Side-chain changes in a minibinder against a DUF4160 protein

The target, a DUF4160 domain-containing protein from Gammaproteobacteria: MAFLVPDFPGWGTDHVDFMLRLPCFTNHIEFPMPTISMFYGIVIYLYFYDDERDKLPHIHAKYQGMDASFSILDGSLLSGEIPPPKARLVQAWIEIRREDLLADWELAVNGQTPFLIDPLR

The starting binder, 91 residues long: GLEEFKAKLRRLRELLDEGNEEAALKVLAEAMEDFMELYDELKRRRGPPPPPGTPSPGTPPPPFTEEEMDEAEDEFVEAIDEFLERRRRRS

Predicted structure:
Amino acid sequence: MAFLVPDFPGWGTDHVDFMLRLPCFTNHIEFPMPTISMFYGIVIYLYFYDDERDKLPHIHAKYQGMDASFSILDGSLLSGEIPPPKARLVQAWIEIRREDLLADWELAVNGQTPFLIDPLR
Amino acid sequence: GLEEFKAKLRRLRELLDEGNEEAALKVLAEAMEDFMELYDELKRRRGPPPPPGTPSPGTPPPPFTEEEMDEAEDEFVEAIDEFLERRRRRS
């Protein structure tokens, strides 16, 4: 038995959102934590409205079922953990992409979809 | 390739020794891009095997082993640690 995860119906249905504004339609299949980049087997994502806890700008990294959060401002590990070599790769990426990450943070805290950040650019 | 990536790590360390952090950040970004390409290349090896009876002539053989990639990652992590340490001192 590998997994009990069901298929994910209705991915990316925001373009039909006008018709789905009716209360009986499902918005619960949308992810509240958009992925903004992926590299080295690491998924980088944000949460919408994640400034309610007086948190500094931060991102989340997921690697092989482990989760960690990192400050965009200085790259420090804020919570959780991923293997140290992967944490260093995330921290280097933050140094390279800081301005783009801050822009995405501002979008996400205002409930707007952040843009994908190309790991090569 | 792997050799080009390692050359960039050596250049990164030279720039850090010179105190040229602006150039070091640019080389770090280039090294990260090279490392992503190496990772993607290794990931392609773990895909389905070629069709029976014909190797894929347009698919080059892997230029490096998983052990070589692990060593390169260790070298990259060490260079990143040095880069981050120097930026903290400058702030």

The site centred on a helical stretch of the target, where nonpolar L89, A92, W93 and I96 lay among charged K86, R88 and E95. Target F39, Y40, G41, P119 and L120 extended this surface. The binder met it with helix 2, through positions 25 to 39, and helix 3, through positions 73 to 87.

Every structure and every gain, loss or tie described here was computed rather than measured. Each variant was made from the best binder so far, called the reference, and its changes were kept only if it improved on that design.

For L25I/A29F/E33K, predicted binding was greatly weakened relative to the starting reference. On helix 2, I25 kept target I96 but lost E95, F29 reached L120 as well as I96, and K33 left L120 and only grazed Y40. The binder shifted, and its M32 lost a backbone hydrogen bond to target Y40, possibly because the new ring needed more room than alanine.

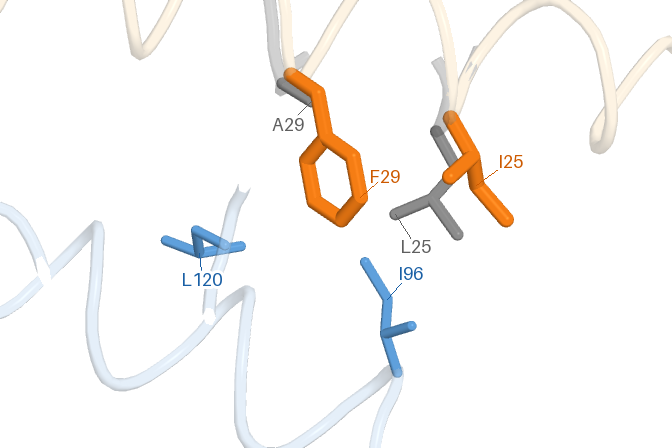
A29F and L25I near target I96 and L120, with the old binder laid onto the new pose, old side chains gray, new ones orange and target residues blue. Only one of the repeated predictions is pictured each time, with dashes for its possible hydrogen bonds; the text counts only contacts that most of the models share.

In the M36I/L84I/R87K variant, modelled recognition of the target was poorer than in the reference. Binder I36 lost target Y40 and I84 lost E95, although K87 preserved the salt bridge to E95. Binder M32 also let go of Y40, and a new hydrogen bond to that tyrosine from binder E73 apparently did not compensate.

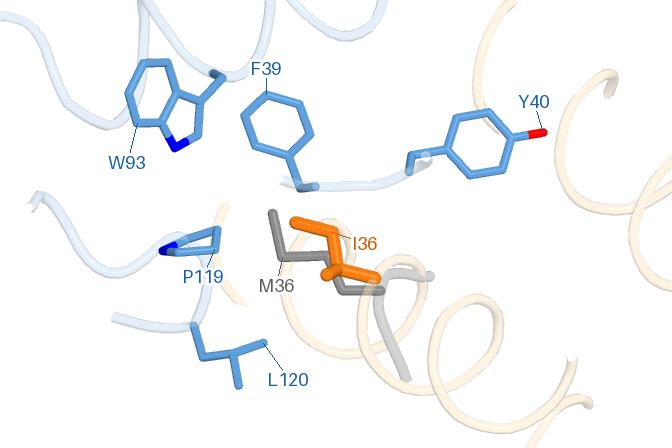
M36I among target F39, Y40, W93, P119 and L120.

For this binder, L25R/L28Y/I80M was predicted to hinder binding severely. The original side chains had covered target R88, L89, A92, E95 and I96, with L28 and I80 meeting at A92. Tyrosine may have crowded that spot, but no reliable bound structure emerged to test the idea.

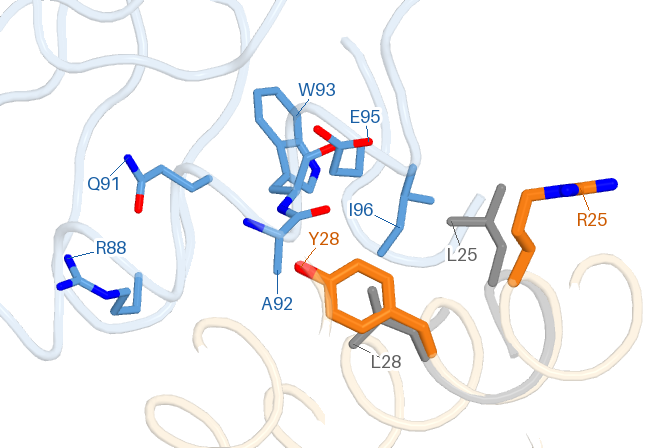
L25R and L28Y overlaid on the earlier pose, near target A92, E95 and I96.

Swapping in E33K/D81E/R87I gave a much weaker predicted binder, whose placement was uncertain. In the reference, E33 had touched target L120, while D81 and R87 had formed salt bridges with target R88 and E95. Glutamate retained the charge needed for the first bridge, but isoleucine could not form the second, which plausibly contributed.

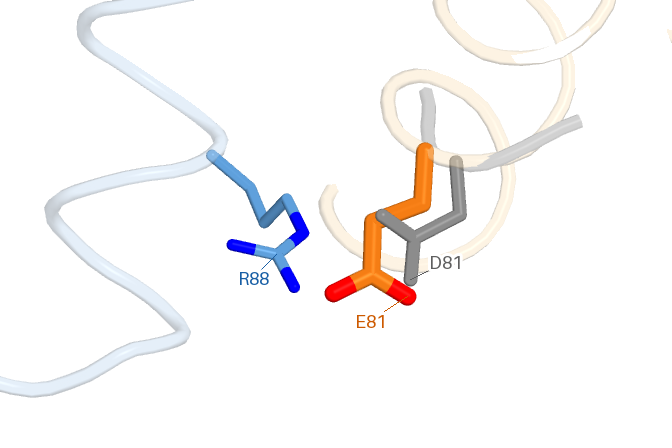
D81E overlaid on the earlier pose, beside target R88.

The prediction for V77E/I80M/F83Y was binding far below that of the reference. These helix 3 positions had lain along the target from P85 to E95. The new contacts could not be established, though flexible methionine may have fitted against target L89 and A92 less snugly than isoleucine.

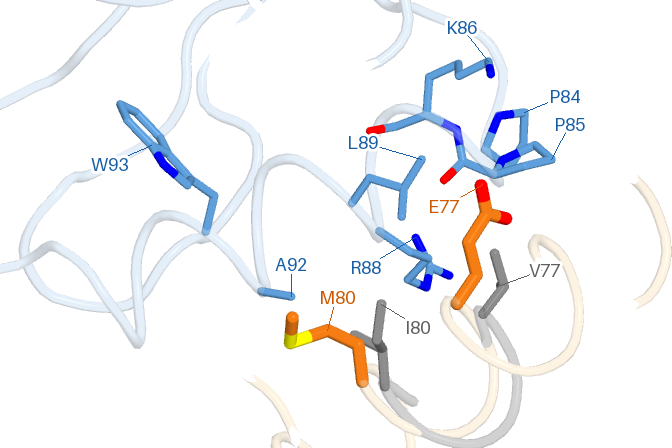
I80M and V77E overlaid on the earlier pose, near target P85, R88, L89 and A92.

With L25D/E73D/F83T, computed recognition was much poorer, and no dependable complex was found. D25 put an acid where leucine had touched target E95, inviting repulsion. D73 shortened the partner of target K86, and T83 removed a ring that had rested on E95. Any of these could have mattered.

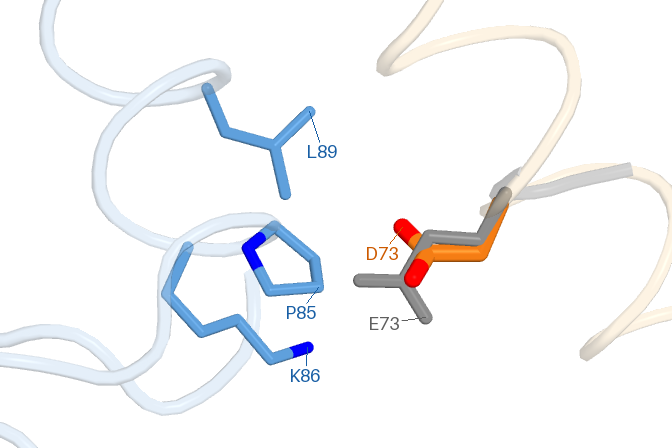
E73D overlaid on the earlier pose, near target P85, K86 and L89.

The M32T/F35M/M36E changes were expected to impair binding greatly. All three altered the nonpolar face of helix 2, where the original residues had shared target Y40 and M32 had also reached A92, W93 and I96. Loss of this joint cover was a likely cause, although the variant could not be placed reliably.

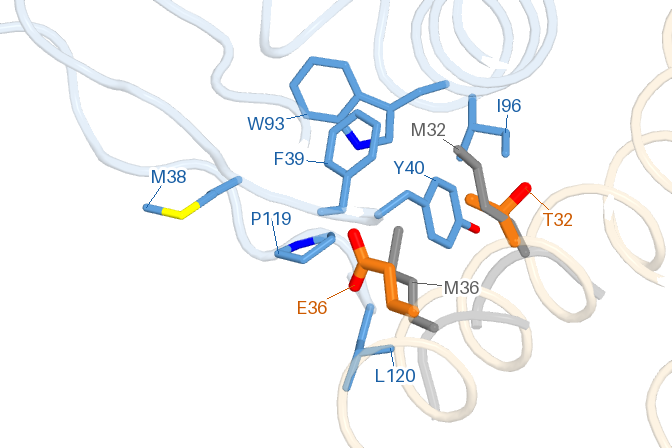
M32T and M36E overlaid on the earlier pose, near target F39, Y40, W93 and I96.

Introducing L28Y/F76W/R87N left the binder far weaker in the prediction, without a settled position. Larger aromatic groups replaced L28, against target A92 and I96, and F76, against L89, while N87 removed the charge that had paired with target E95. Crowding and the lost pairing were both possible explanations.

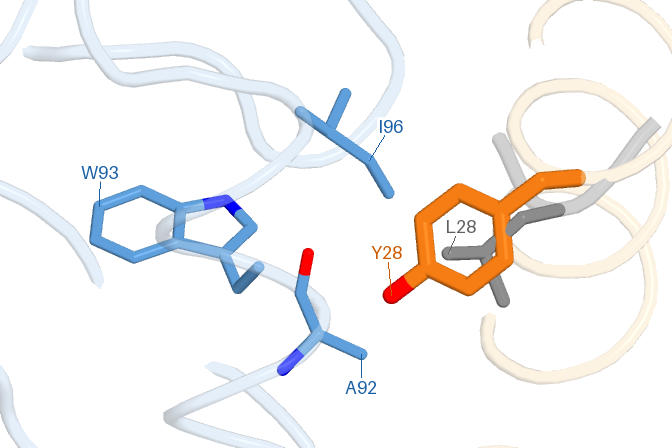
L28Y overlaid on the earlier pose, near target A92, W93 and I96.

For Y39T/D81E/L84N, modelled binding fell far short of the reference. Binder Y39 had leaned on target Y40 and hydrogen-bonded to the backbone of G41, a distance threonine probably could not span. N84 put a polar group where leucine had met target Q91 and E95, and E81 lengthened the partner of target R88. The resulting contacts remained uncertain.

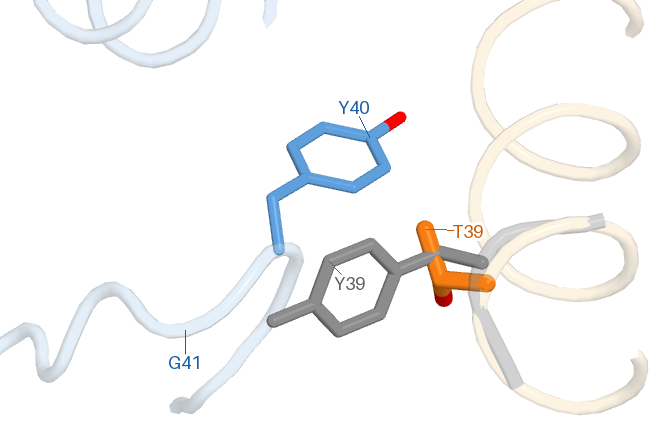
Y39T overlaid on the earlier pose, beside target Y40 and G41.

In the F76L/D81G/L84Y variant, predicted recognition dropped steeply, leaving no trustworthy arrangement to inspect. The changes reduced the bulk facing target L89, removed the salt bridge to R88 and added bulk beside Q91 and E95. Glycine, a poor helix former, may also have loosened helix 3.

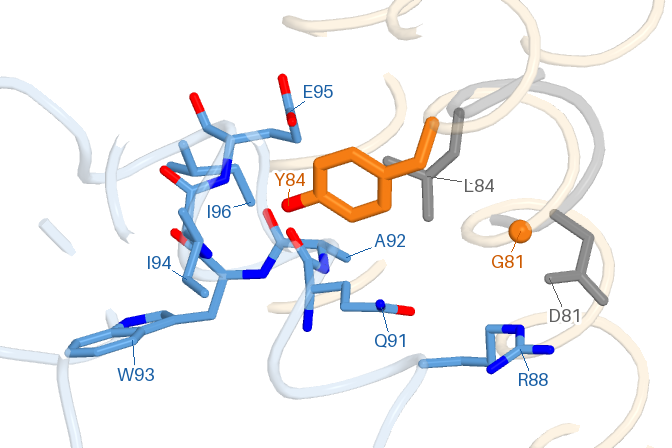
L84Y and D81G overlaid on the earlier pose, near target R88, Q91 and E95.

Together, M36A/E73N/F83R strongly hindered computed binding. Alanine offered little of the surface that M36 had presented to target F39, Y40, P119 and L120. N73 lacked the charge for target K86, and R83 replaced the ring against E95. With no credible complex, the cause stayed open.

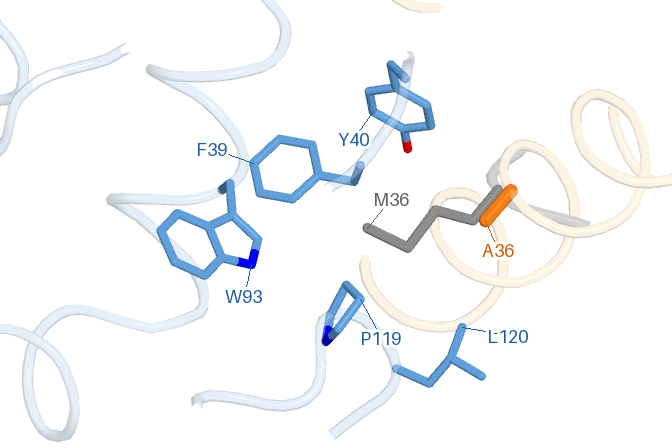
M36A overlaid on the earlier pose, near target F39, Y40, P119 and L120.

With L28F/M36P/D81E swapped in, the design was expected to bind much more weakly, and its position was unresolved. Proline lacks the backbone hydrogen that a helix uses for bonding and may have distorted helix 2. F28 also added bulk opposite target A92, and E81 lengthened the side chain paired with R88.

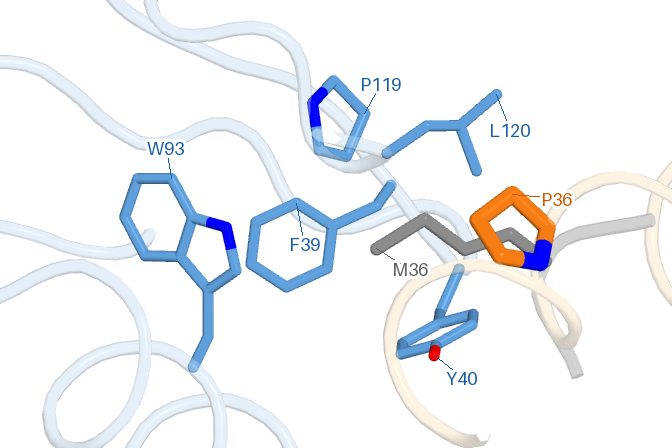
M36P overlaid on the earlier pose, near target F39, Y40, P119 and L120.

For L25R/V77A/F83Y, predicted binding improved, and this variant became the reference. Where leucine had simply rested against target E95 and I96, R25 hydrogen-bonded to their backbone. A77 still met target P85 and R88, and Y83 still met E95. Binder E73 gained packing against target K86 and L89, while L28 lost I96. Arginine is a long hydrogen-bond donor suited to exposed carbonyls, so the new bonds were a plausible, though not isolated, source of the gain. L25R and F83Y had each appeared in a much poorer variant, which suggested that their companion changes had mattered there.

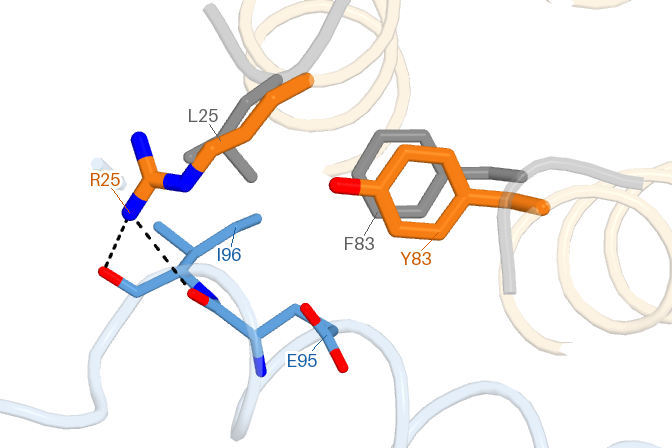
L25R and F83Y beside target E95 and I96.

In the L28I/E73I/R88N variant, modelled recognition was far poorer than in the new reference. I28 only brushed target A92, and I73 gave up the salt bridge to K86, retaining just a faint touch on P85. The binder's own R88 had lacked a steady partner, and N88 scarcely reached target D74. Binder M32 and Y39 lost contacts too, suggesting that both helices had loosened their hold.

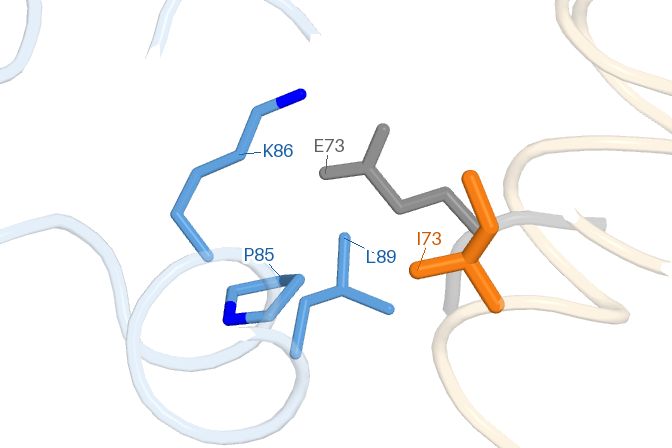
E73I near target P85, K86 and L89.

For this binder, L28F/E73D/R88W was computed to harm binding badly, and the complex adopted a different arrangement. F28 met target Y40 instead of A92, D73 met P84 instead of pairing with K86, and binder W88 lay against target I96, R97 and L120. These new contacts apparently made a poor substitute for the old fit.

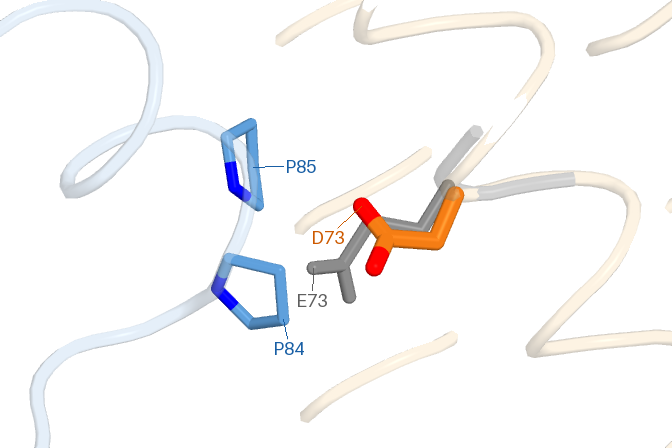
E73D near target P84 and P85, with the old binder laid onto the new pose.

Swapping in E21L/M32L/K43E produced a stronger predicted binder, which became the reference. L32 kept the backbone hydrogen bond to target Y40 and the packing against Y40, A92 and W93, but lost I96. Binder R25 now lay against I96 instead of bonding to its backbone, and Y39 gained a hydrogen bond to the backbone of target Y40. Leucine, less flexible than methionine, may have seated helix 2 better. Positions 21 and 43 made no lasting target contact before or after, but could have contributed indirectly.

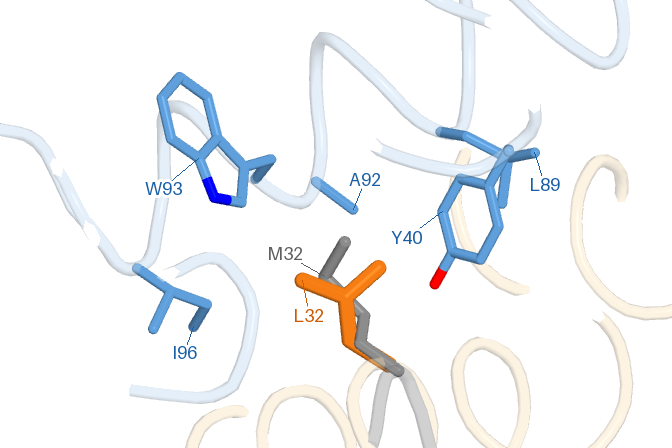
M32L among target Y40, L89, A92, W93 and I96.

With K26R/M36E/A79I, predicted binding was about unchanged, so the reference stood. Positions 26 and 79 remained outside the interface. E36 kept target Y40 and P119 but lost F39 and L120, and binder Y39 lost its bond to the Y40 backbone. The contacts did not explain why these losses cost so little, but the result argued against blaming M36E alone for the outcome of M32T/F35M/M36E.

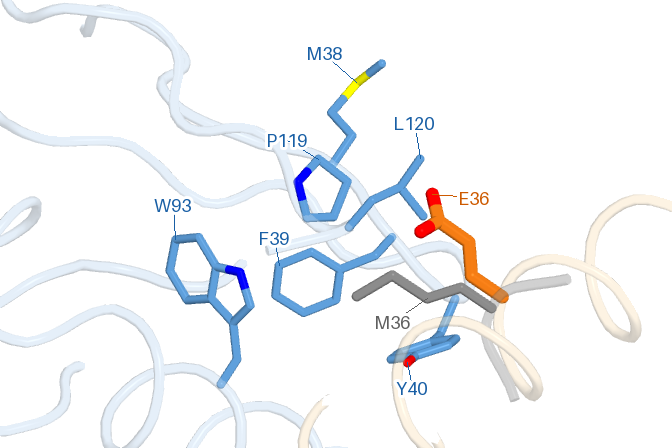
M36E near target F39, Y40, P119 and L120.

In the L28F/A29S/D81A variant, expected recognition was much poorer than in the reference, and no reliable placement was obtained. F28 enlarged the side chain facing target A92, S29 put a hydroxyl where alanine had met nonpolar I96, and A81 removed the charge paired with target R88. Each was a plausible cost.

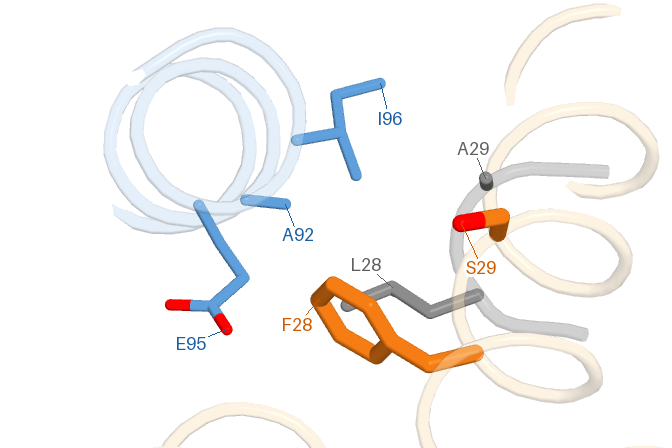
L28F and A29S near target A92, E95 and I96.

The best design overall carried E21L/L25R/M32L/K43E/V77A/F83Y, had a confidently modelled interface and was predicted to bind better than the start: GLEEFKAKLRRLRELLDEGNLEAARKVLAEALEDFMELYDELERRRGPPPPPGTPSPGTPPPPFTEEEMDEAEDEFAEAIDEYLERRRRRS

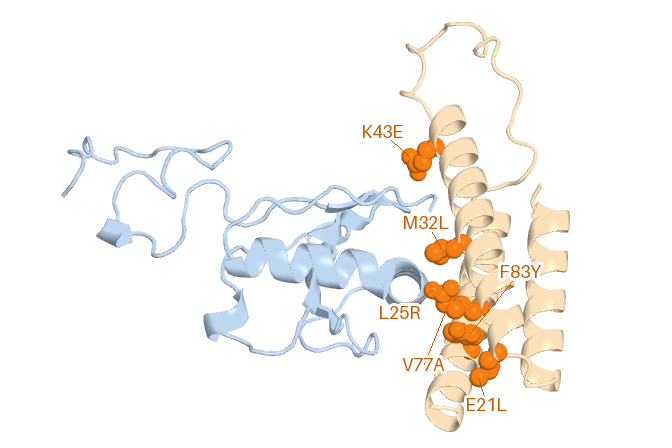
The final complex, with the target pale blue, the binder pale orange and side chains that differ from the start as orange spheres.

Against this target, the predictions favored a nonpolar centre with polar contacts around it. In the centre, binder L28, A29, L32, F35, F76 and I80 covered target Y40, L89, A92, W93 and I96. Around it, arginine at 25 and tyrosine at 39 hydrogen-bonded to the target backbone, while binder E73, D81 and R87 paired with target K86, R88 and E95, respectively. Alanine at 77 and tyrosine at 83 were accommodated, and position 36 tolerated glutamate in one setting, with no gain over methionine.

The predictions disfavored every variant that replaced binder L28, most often with an aromatic residue, and every one that altered F76, I80, L84 or any of the three salt-bridging residues, even when the charge was preserved. Variants with proline or glycine in the contact helices also fared poorly. Because the changes always came in threes, these preferences described combinations more firmly than any single side chain.